# Side-chain changes in a nanobody directed at a gamma-glutamylcyclotransferase family protein

The starting design is a nanobody modelled against a largely helical surface of its target, a gamma-glutamylcyclotransferase family protein from Bacillaceae. All structures and binding effects described here are inferred by computation, not observed in experiments.

Target sequence: MFRNLLRGGDIKVRLVFCYGTLRHGESNHSVIKGAILRETTSWTKGTLYDTRNGYPALIESDEGKVYGEVYEVNEQHLERIDILEGFQEGRNHNLYDRIVRTIESKNGNYEAITYVMREPEDHFIEIEGGDWGLYRNKLS

Starting nanobody: QVQLQESGGGLVQPGGSLRLSCAASGDISSLLVNGWYRQSPGKQRELVATIFDDDITVHVYSVKGRFTISRENAKNAWYLQMNSLKPEDTGVYYCHAKYRGEPDSWGQGTQVTVSS

Here is the predicted structure of the unmutated complex.
Amino acid sequence: MFRNLLRGGDIKVRLVFCYGTLRHGESNHSVIKGAILRETTSWTKGTLYDTRNGYPALIESDEGKVYGEVYEVNEQHLERIDILEGFQEGRNHNLYDRIVRTIESKNGNYEAITYVMREPEDHFIEIEGGDWGLYRNKLS
Amino acid sequence: QVQLQESGGGLVQPGGSLRLSCAASGDISSLLVNGWYRQSPGKQRELVATIFDDDITVHVYSVKGRFTISRENAKNAWYLQMNSLKPEDTGVYYCHAKYRGEPDSWGQGTQVTVSS
């Protein structure tokens, strides 16, 4: 359940935790062009996997740590992210689920939309350290 | 409801090129997104490339650098240029359109076969 901040004319503000290809400098960052960066370094619990399809997946877990960024986004951004993450109406199962969770940072905590996968597939590779950017740099 | 029709599929050797076209029966200038999906034998339909209403494009990793999506609003059409084709690109390719607040629209599919 989202907690939306209302300010003047009832403007709706949404936060998204970006841990993969949407991060600054990553291949799909343009999908959130114009979004406001709220936190450059943040993290949440979970296990990060390389799907071996050019993008990572966050699997919910009480252990582990996944690093990312927090962005303030509008409704157009969310519609595009849903398309990118394979979150669609009518699929028998979505590739990713869209949830809200606590994202931690040295500057405080955020409640942010996070795209998670229910379970890894057999060919996924666990990313030790939980940081897509560092992992991807070692591969290139 | 907008009708979509693909064309341009066929049989091609590895390393070859094809250009897919999607023709829409109505105006596409109000579309949120135009896309191409494919379905390989035994697999679910997957995104290949999409172009948003401000011309930002997304291509999946396996086709990046080889495939290019483009759109011509004046012709109510969008395209997928497929270069350096590989056997793993074999499948049925579907064009896809999404209007804000409406169900997705899909074409009937065009077969692409990459084989010696």
């Amino acid at each position: 359940m989202f907690r939306n901040l209302l300010r003047g004319g009832d403007i709706k503000v949404r936060l998204v935790f970006c841990y993969g290809t949407l991060r600054h400098g990553e291949s799909n960052h343009s999908v959130i062009k114009g979004a406001i960066l709220r936190e450059t370094t943040s993290w949440t619990k979970g296990t990060l996997y390389d799907t071996r399809n050019g993008y990572p997946a966050l699997i919910e877990s009480d252990e582990g740590k996944v690093y990312g960024e927090v962005y303030e986004v509008n409704e157009q951004h969310l519609e595009r992210i849903d398309i990118l993450e394979g979150f669609q109406e009518g699929r028998n199962h979505n590739l990713y689920d869209r949830i809200v969770r606590t994202i931690e940072s040295k500057n405080g905590n955020y409640e942010a939309i996070t795209y998670v996968m229910r379970e890894p597939e057999d060919h996924f590779i666990e990313i030790e350290g939980g940081d897509w950017g560092l992992y991807r740099n070692k591969l290139s | 409801q907008v009708q979509l029709q693909e064309s341009g599929g066929g049989l091609v050797q590895p390393g070859g090129s094809l250009r897919l076209s999607c023709a829409a029966s109505g105006d596409i200038s109000s579309l949120l997104v135009n896309g191409w999906y494919r379905q390989s034998p035994g697999k679910q339909r997957e995104l290949v490339a999409t172009i948003f209403d401000d011309d930002i494009t997304v291509h999946v990793y396996s086709v990046k650098g080889r495939f290019t999506i483009s759109r011509e609003n004046a012709k109510n059409a969008w395209y997928l240029q497929m270069n350096s084709l590989k056997p793993e690109d074999t499948g049925v390719y579907y064009c896809h359109a999404k209007y804000r607040g409406e169900p997705d629209s899909w074409g009937q599919g065009t077969q692409v076969t990459v084989s010696s």

Numbering runs sequentially along each chain, following no antibody scheme. In the binder's CDR1 loop, Leu32 rests against target Glu79 and Val33 against target Ile83. CDR2 gathers around target Arg80, with Phe52 packing against it and Asp53 and Asp54 forming salt bridges, while Ile56 meets target Ser30. Framework Tyr61 lies on the target's Asn53 and Gly54, and CDR3 Arg100 pairs with target Glu79. Each variant is built from and compared with the best design so far, called the parent.

## 1. Positions 54 and 56

Changing aspartate 54 to glutamate and isoleucine 56 to arginine is predicted to be severely damaging. No reliable binding arrangement emerges. The longer acid may fit target Arg80 poorly, or the new arginine may be unwelcome near target Lys33, but these possibilities cannot be separated.

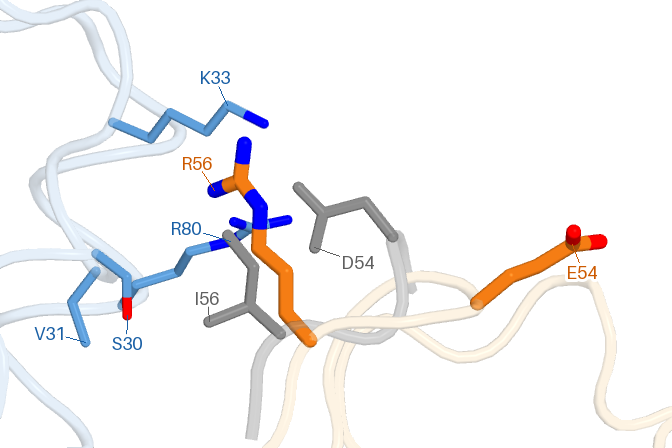
Aspartate 54 to glutamate and isoleucine 56 to arginine, overlaid on the parent's pose, with old side chains gray, new ones orange and target Ser30, Lys33 and Arg80 blue. These views use one predicted model apiece and draw its polar contacts as dashes; the text goes by what most predictions agree on, which may be fewer bonds.

## 2. Positions 52 and 53

With phenylalanine 52 changed to tryptophan and aspartate 53 to glycine, the variant comes out far behind in the prediction. Both original residues engage target Arg80. Enlarging the ring while removing a negative charge plausibly disrupts that site, although the variant's placement is too uncertain to show how.

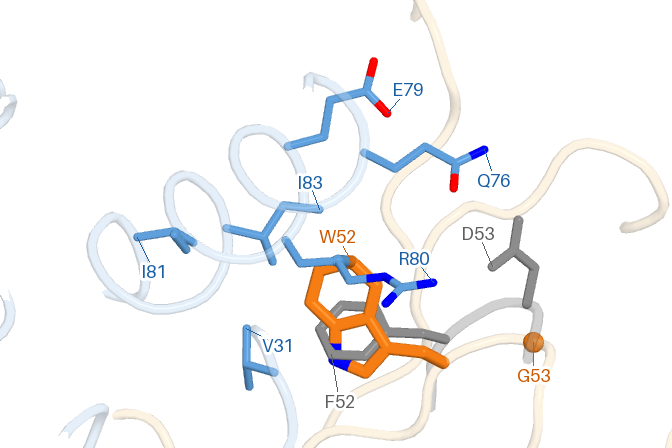
Phenylalanine 52 to tryptophan and aspartate 53 to glycine, with target Val31, Arg80 and Ile83.

## 3. Positions 100 and 101

When arginine 100 becomes leucine and glycine 101 becomes arginine, the modelled interaction gets stronger. Position 100 trades its salt bridge with target Glu79 for packing against that residue. Where glycine had no steady contact, Arg101 lies against target Glu75, forms a salt bridge with it, and makes a backbone hydrogen bond to target Glu79.

The nanobody also shifts, bringing Leu32 onto target Gln76 and Phe52 onto target Val31, while Asp53 hydrogen-bonds to Gln76. The positive charge may be better placed at 101, though neither change is tested alone. This variant becomes the parent.

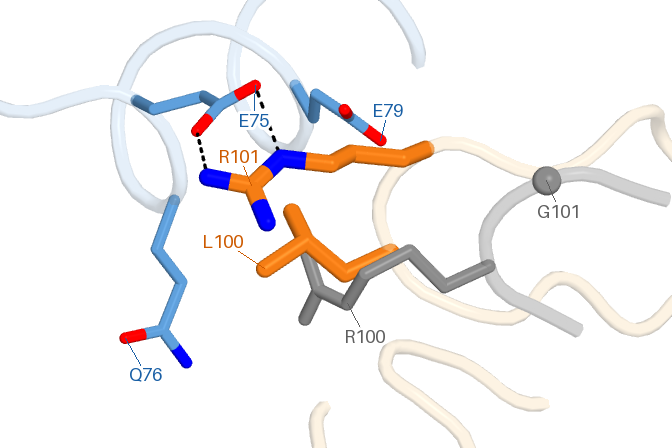
Arginine 100 to leucine and glycine 101 to arginine, with target Glu75, Gln76 and Glu79.

## 4. Positions 32, 56, 58 and 98

Leucine 32 to alanine, isoleucine 56 to aspartate, valine 58 to isoleucine and lysine 98 to arginine together make the modelled interaction much weaker. In the parent, Leu32 meets target Gln76, Ile56 meets target Ser30 and Lys33, Val58 grazes the surface, and Lys98 pairs with target Glu79. Lost nonpolar packing may contribute, but the variant has no dependable pose to inspect.

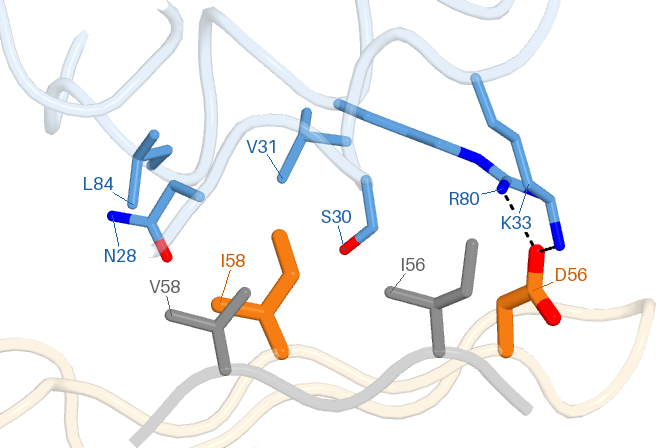
Isoleucine 56 to aspartate and valine 58 to isoleucine, with target Ser30, Val31, Lys33 and Leu84.

## 5. Positions 54 and 56

The pairing of aspartate 54 to asparagine with isoleucine 56 to serine falls far behind in the prediction. It removes a charge facing target Arg80 and shrinks the side chain against target Ser30 and Lys33. In this parent, that may loosen CDR2 too much, and the nanobody can no longer be placed with confidence.

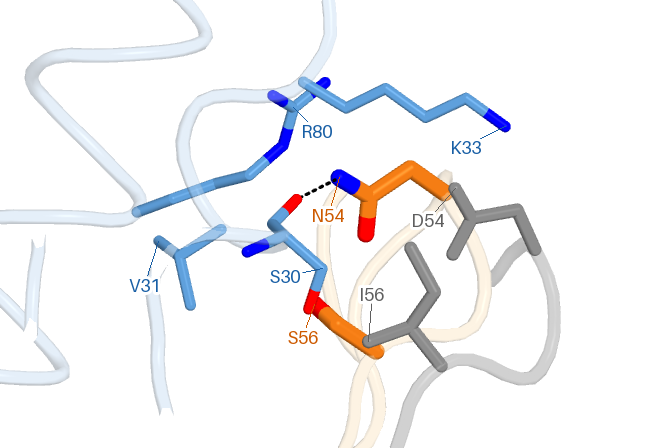
Aspartate 54 to asparagine and isoleucine 56 to serine, with target Ser30, Lys33 and Arg80.

## 6. Positions 32 and 56

Changing leucine 32 to isoleucine and isoleucine 56 to serine is predicted to be very damaging. Isoleucine branches closer to the backbone than leucine and may fit target Gln76 differently, while serine offers less surface to target Ser30 and Lys33. With the pose uncertain, either could be responsible.

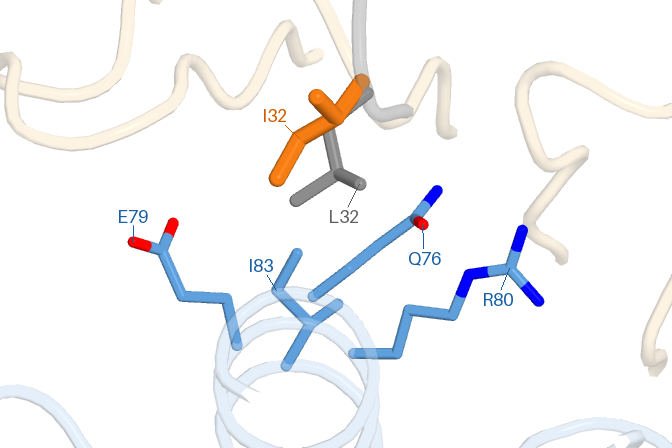
Leucine 32 to isoleucine, overlaid on the parent's pose, with target Gln76, Glu79 and Arg80.

## 7. Positions 33, 52, 56 and 101

This variant changes valine 33 to alanine, phenylalanine 52 to leucine, isoleucine 56 to threonine and arginine 101 to glycine, and the modelled interaction gets far weaker. Every change shrinks a contacting side chain. The ring against target Val31 and Arg80 disappears along with the charge facing target Glu75, and the combined loss probably explains why no convincing complex is found.

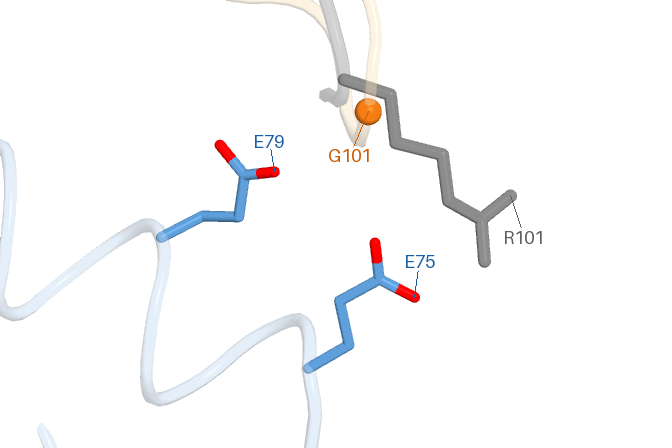
Arginine 101 to glycine, with target Glu75 and Glu79.

## 8. Positions 30 and 56

Changing the binder's serine 30 to glycine and isoleucine 56 to serine leaves it far behind in the prediction, without a settled pose. Binder Ser30 has no steady target contact, so glycine might act indirectly by making CDR1 more flexible. Alternatively, this parent may depend on the packing of Ile56 against target Ser30 and Lys33.

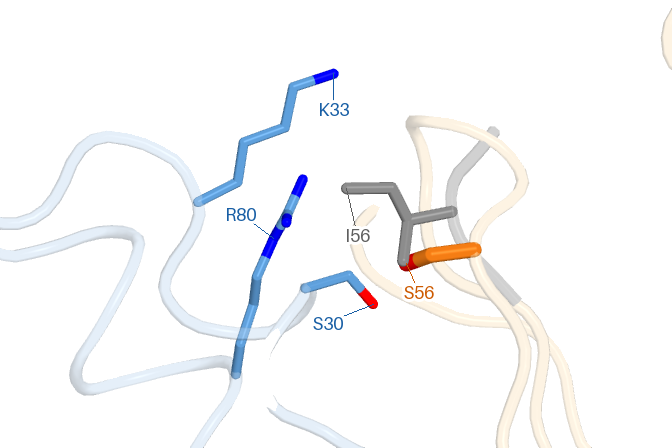
Isoleucine 56 to serine, with target Ser30, Lys33 and Arg80.

## 9. Positions 33, 54, 102 and 104

Valine 33 to alanine, aspartate 54 to asparagine, glutamate 102 to glycine and aspartate 104 to histidine are together predicted to be advantageous. Ala33 keeps only a light touch on target Ile83, and Asn54 rests on target Arg80 without the former salt bridge. Position 102 still makes no steady contact, whereas His104 settles against target Gln88, which aspartate only brushed.

Elsewhere, Leu32, Phe52 and Leu100 gain packing against target Arg80, Ile83 and Glu75 respectively, and Ile56 leaves target Lys33. Shedding negative charge may suit the target's acidic helix, but no single change can be credited. All four are carried forward.

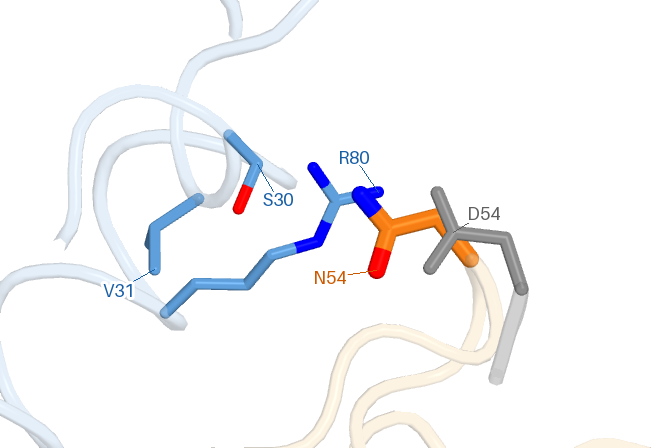
Aspartate 54 to asparagine, with target Ser30, Val31 and Arg80.

## 10. Positions 56 and 99

With isoleucine 56 changed to serine and tyrosine 99 to lysine, the variant comes out ahead in the prediction and becomes the parent. Ser56 preserves the contact with target Ser30, and Lys99 grazes target Glu79, where tyrosine had no steady partner. Binder Asn54 gains a hydrogen bond to the backbone of target Ser30 and Val58 settles onto target Leu84, while Leu100 leaves target Glu79.

The smaller serine may let CDR2 seat differently. Because it also appears in variants 5, 6 and 8, its effect probably depends on the surrounding sequence, or the gain may come from Lys99.

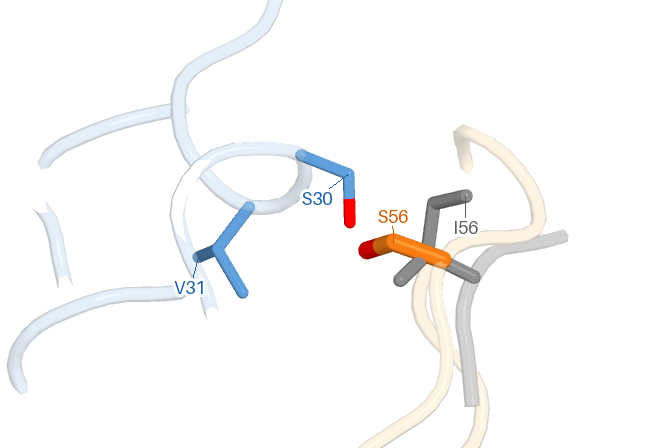
Isoleucine 56 to serine, with target Ser30 and Val31.

## 11. Positions 56 and 101

Serine 56 to tryptophan, combined with arginine 101 to asparagine, makes the modelled interaction weaker. Trp56 still lies against target Ser30. Asn101 keeps the backbone hydrogen bond to target Glu79 but loses the packing and salt bridge with target Glu75. Meanwhile, target Gln76 gains a hydrogen bond with binder Asp53 and loses contact with Leu32. The missing charge pair is a likely cause, although tryptophan's bulk may contribute.

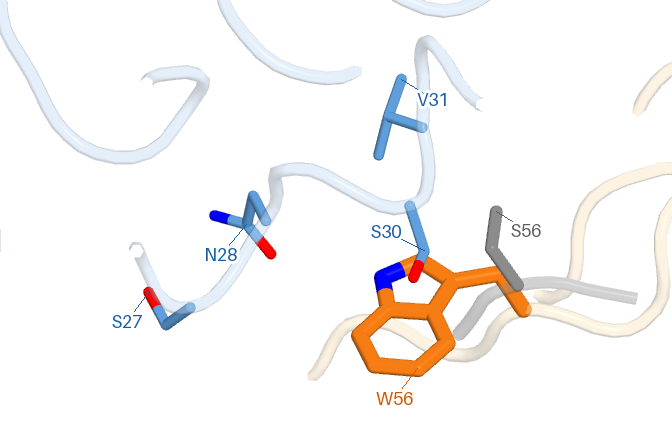
Serine 56 to tryptophan, with target Asn28, Ser30 and Val31.

## 12. Positions 33, 54, 56 and 98

Changing alanine 33 to threonine, asparagine 54 to glycine, serine 56 to asparagine and lysine 98 to proline is predicted to be highly damaging. The parent's Lys98 pairs with target Glu79 and lies along target Ile83. Proline lacks that charge and reach, and glycine removes the side chain beside target Ser30 and Arg80. These are plausible costs, but no trustworthy pose confirms them.

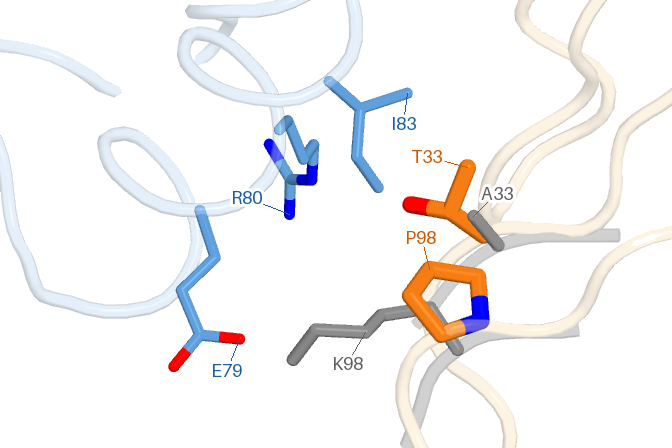
Lysine 98 to proline and alanine 33 to threonine, overlaid on the parent's pose, with target Glu79, Arg80 and Ile83.

## 13. Positions 32, 52, 53 and 101

A variant carrying leucine 32 to phenylalanine, phenylalanine 52 to glycine, aspartate 53 to glutamate and arginine 101 to tyrosine comes out far behind in the prediction. Its placement is unresolved. Glycine presumably leaves a gap over target Val31, Arg80 and Ile83, while the changes at 32 and 53 reshape other partners of Arg80. Tyrosine cannot replace the salt bridge to target Glu75.

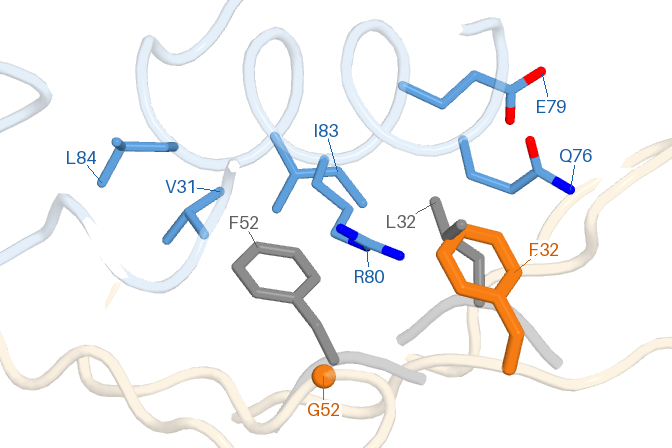
Leucine 32 to phenylalanine and phenylalanine 52 to glycine, overlaid on the parent's pose, with target Val31, Gln76, Arg80 and Ile83.

## 14. Positions 52, 53, 56 and 104

After phenylalanine 52 changes to glutamate, aspartate 53 to tryptophan, and both serine 56 and histidine 104 to glycine, the modelled interaction is much weaker. An acid replaces the ring facing the target's nonpolar Val31 and Ile83, and target Arg80 loses its charged partner. The side chains at 56 and 104, which met target Ser30 and Gln88, are also gone. Any of these could explain the lack of a credible pose.

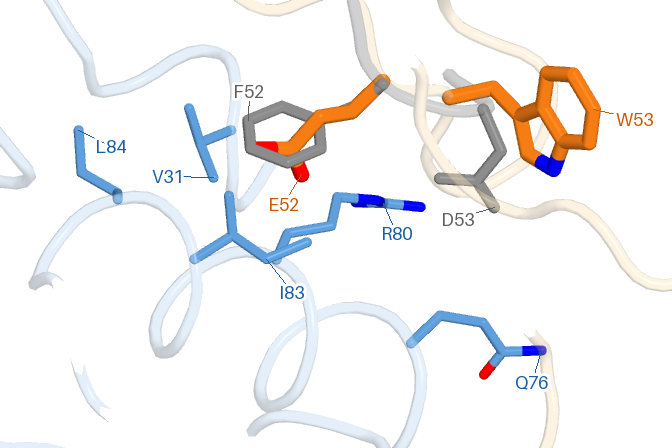
Phenylalanine 52 to glutamate and aspartate 53 to tryptophan, with target Val31, Arg80 and Ile83.

## 15. Positions 32, 52, 100 and 104

Leucine 32 to proline, phenylalanine 52 to tyrosine, leucine 100 to phenylalanine and histidine 104 to leucine are jointly predicted to be severely damaging. In the parent, both leucines meet target Gln76 and His104 meets target Gln88. Proline may distort CDR1, and tyrosine may push a hydroxyl toward target Val31 and Ile83, but the complex is too poorly defined to tell.

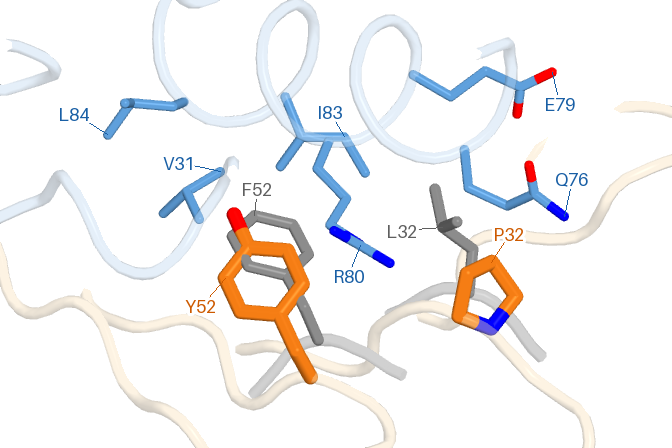
Phenylalanine 52 to tyrosine and leucine 32 to proline, overlaid on the parent's pose, with target Val31, Gln76, Arg80 and Ile83.

## What the predictions favor

Variant 10 is the best design overall, combining its own changes with those of variants 3 and 9. It comes out far ahead of the starting design in the prediction, with a confidently modelled interface.

Final nanobody: QVQLQESGGGLVQPGGSLRLSCAASGDISSLLANGWYRQSPGKQRELVATIFDNDSTVHVYSVKGRFTISRENAKNAWYLQMNSLKPEDTGVYYCHAKKLRGPHSWGQGTQVTVSS

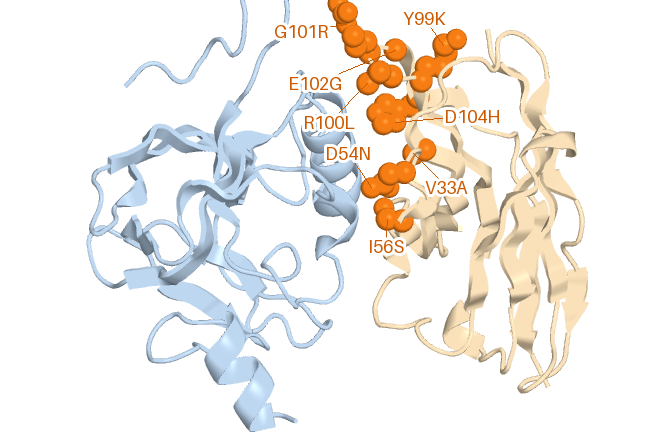
The final complex, with the target pale blue, the binder pale orange and side chains that differ from the start as orange spheres.

The predictions favor a binder that surrounds target Arg80 with packing and complementary charge: leucine at 32, phenylalanine at 52, which also covers target Val31 and Ile83, and aspartate at 53. The neighboring target acids call for long, positive side chains, with Lys98 meeting Glu79 and Arg101 meeting Glu75. Around this core, neutral polar Asn54 and small Ser56 suit target Ser30 in the final sequence, although the same pair is predicted to be very damaging in an earlier parent. Val58, Tyr61, Leu100 and His104 supply the outer packing.

Since every variant combines changes, advice on single positions remains an inference. The predictions disfavor combinations that replace Leu32, Phe52 or Asp53, remove the positive charge at 98 or 101, or put proline or glycine at contacting positions.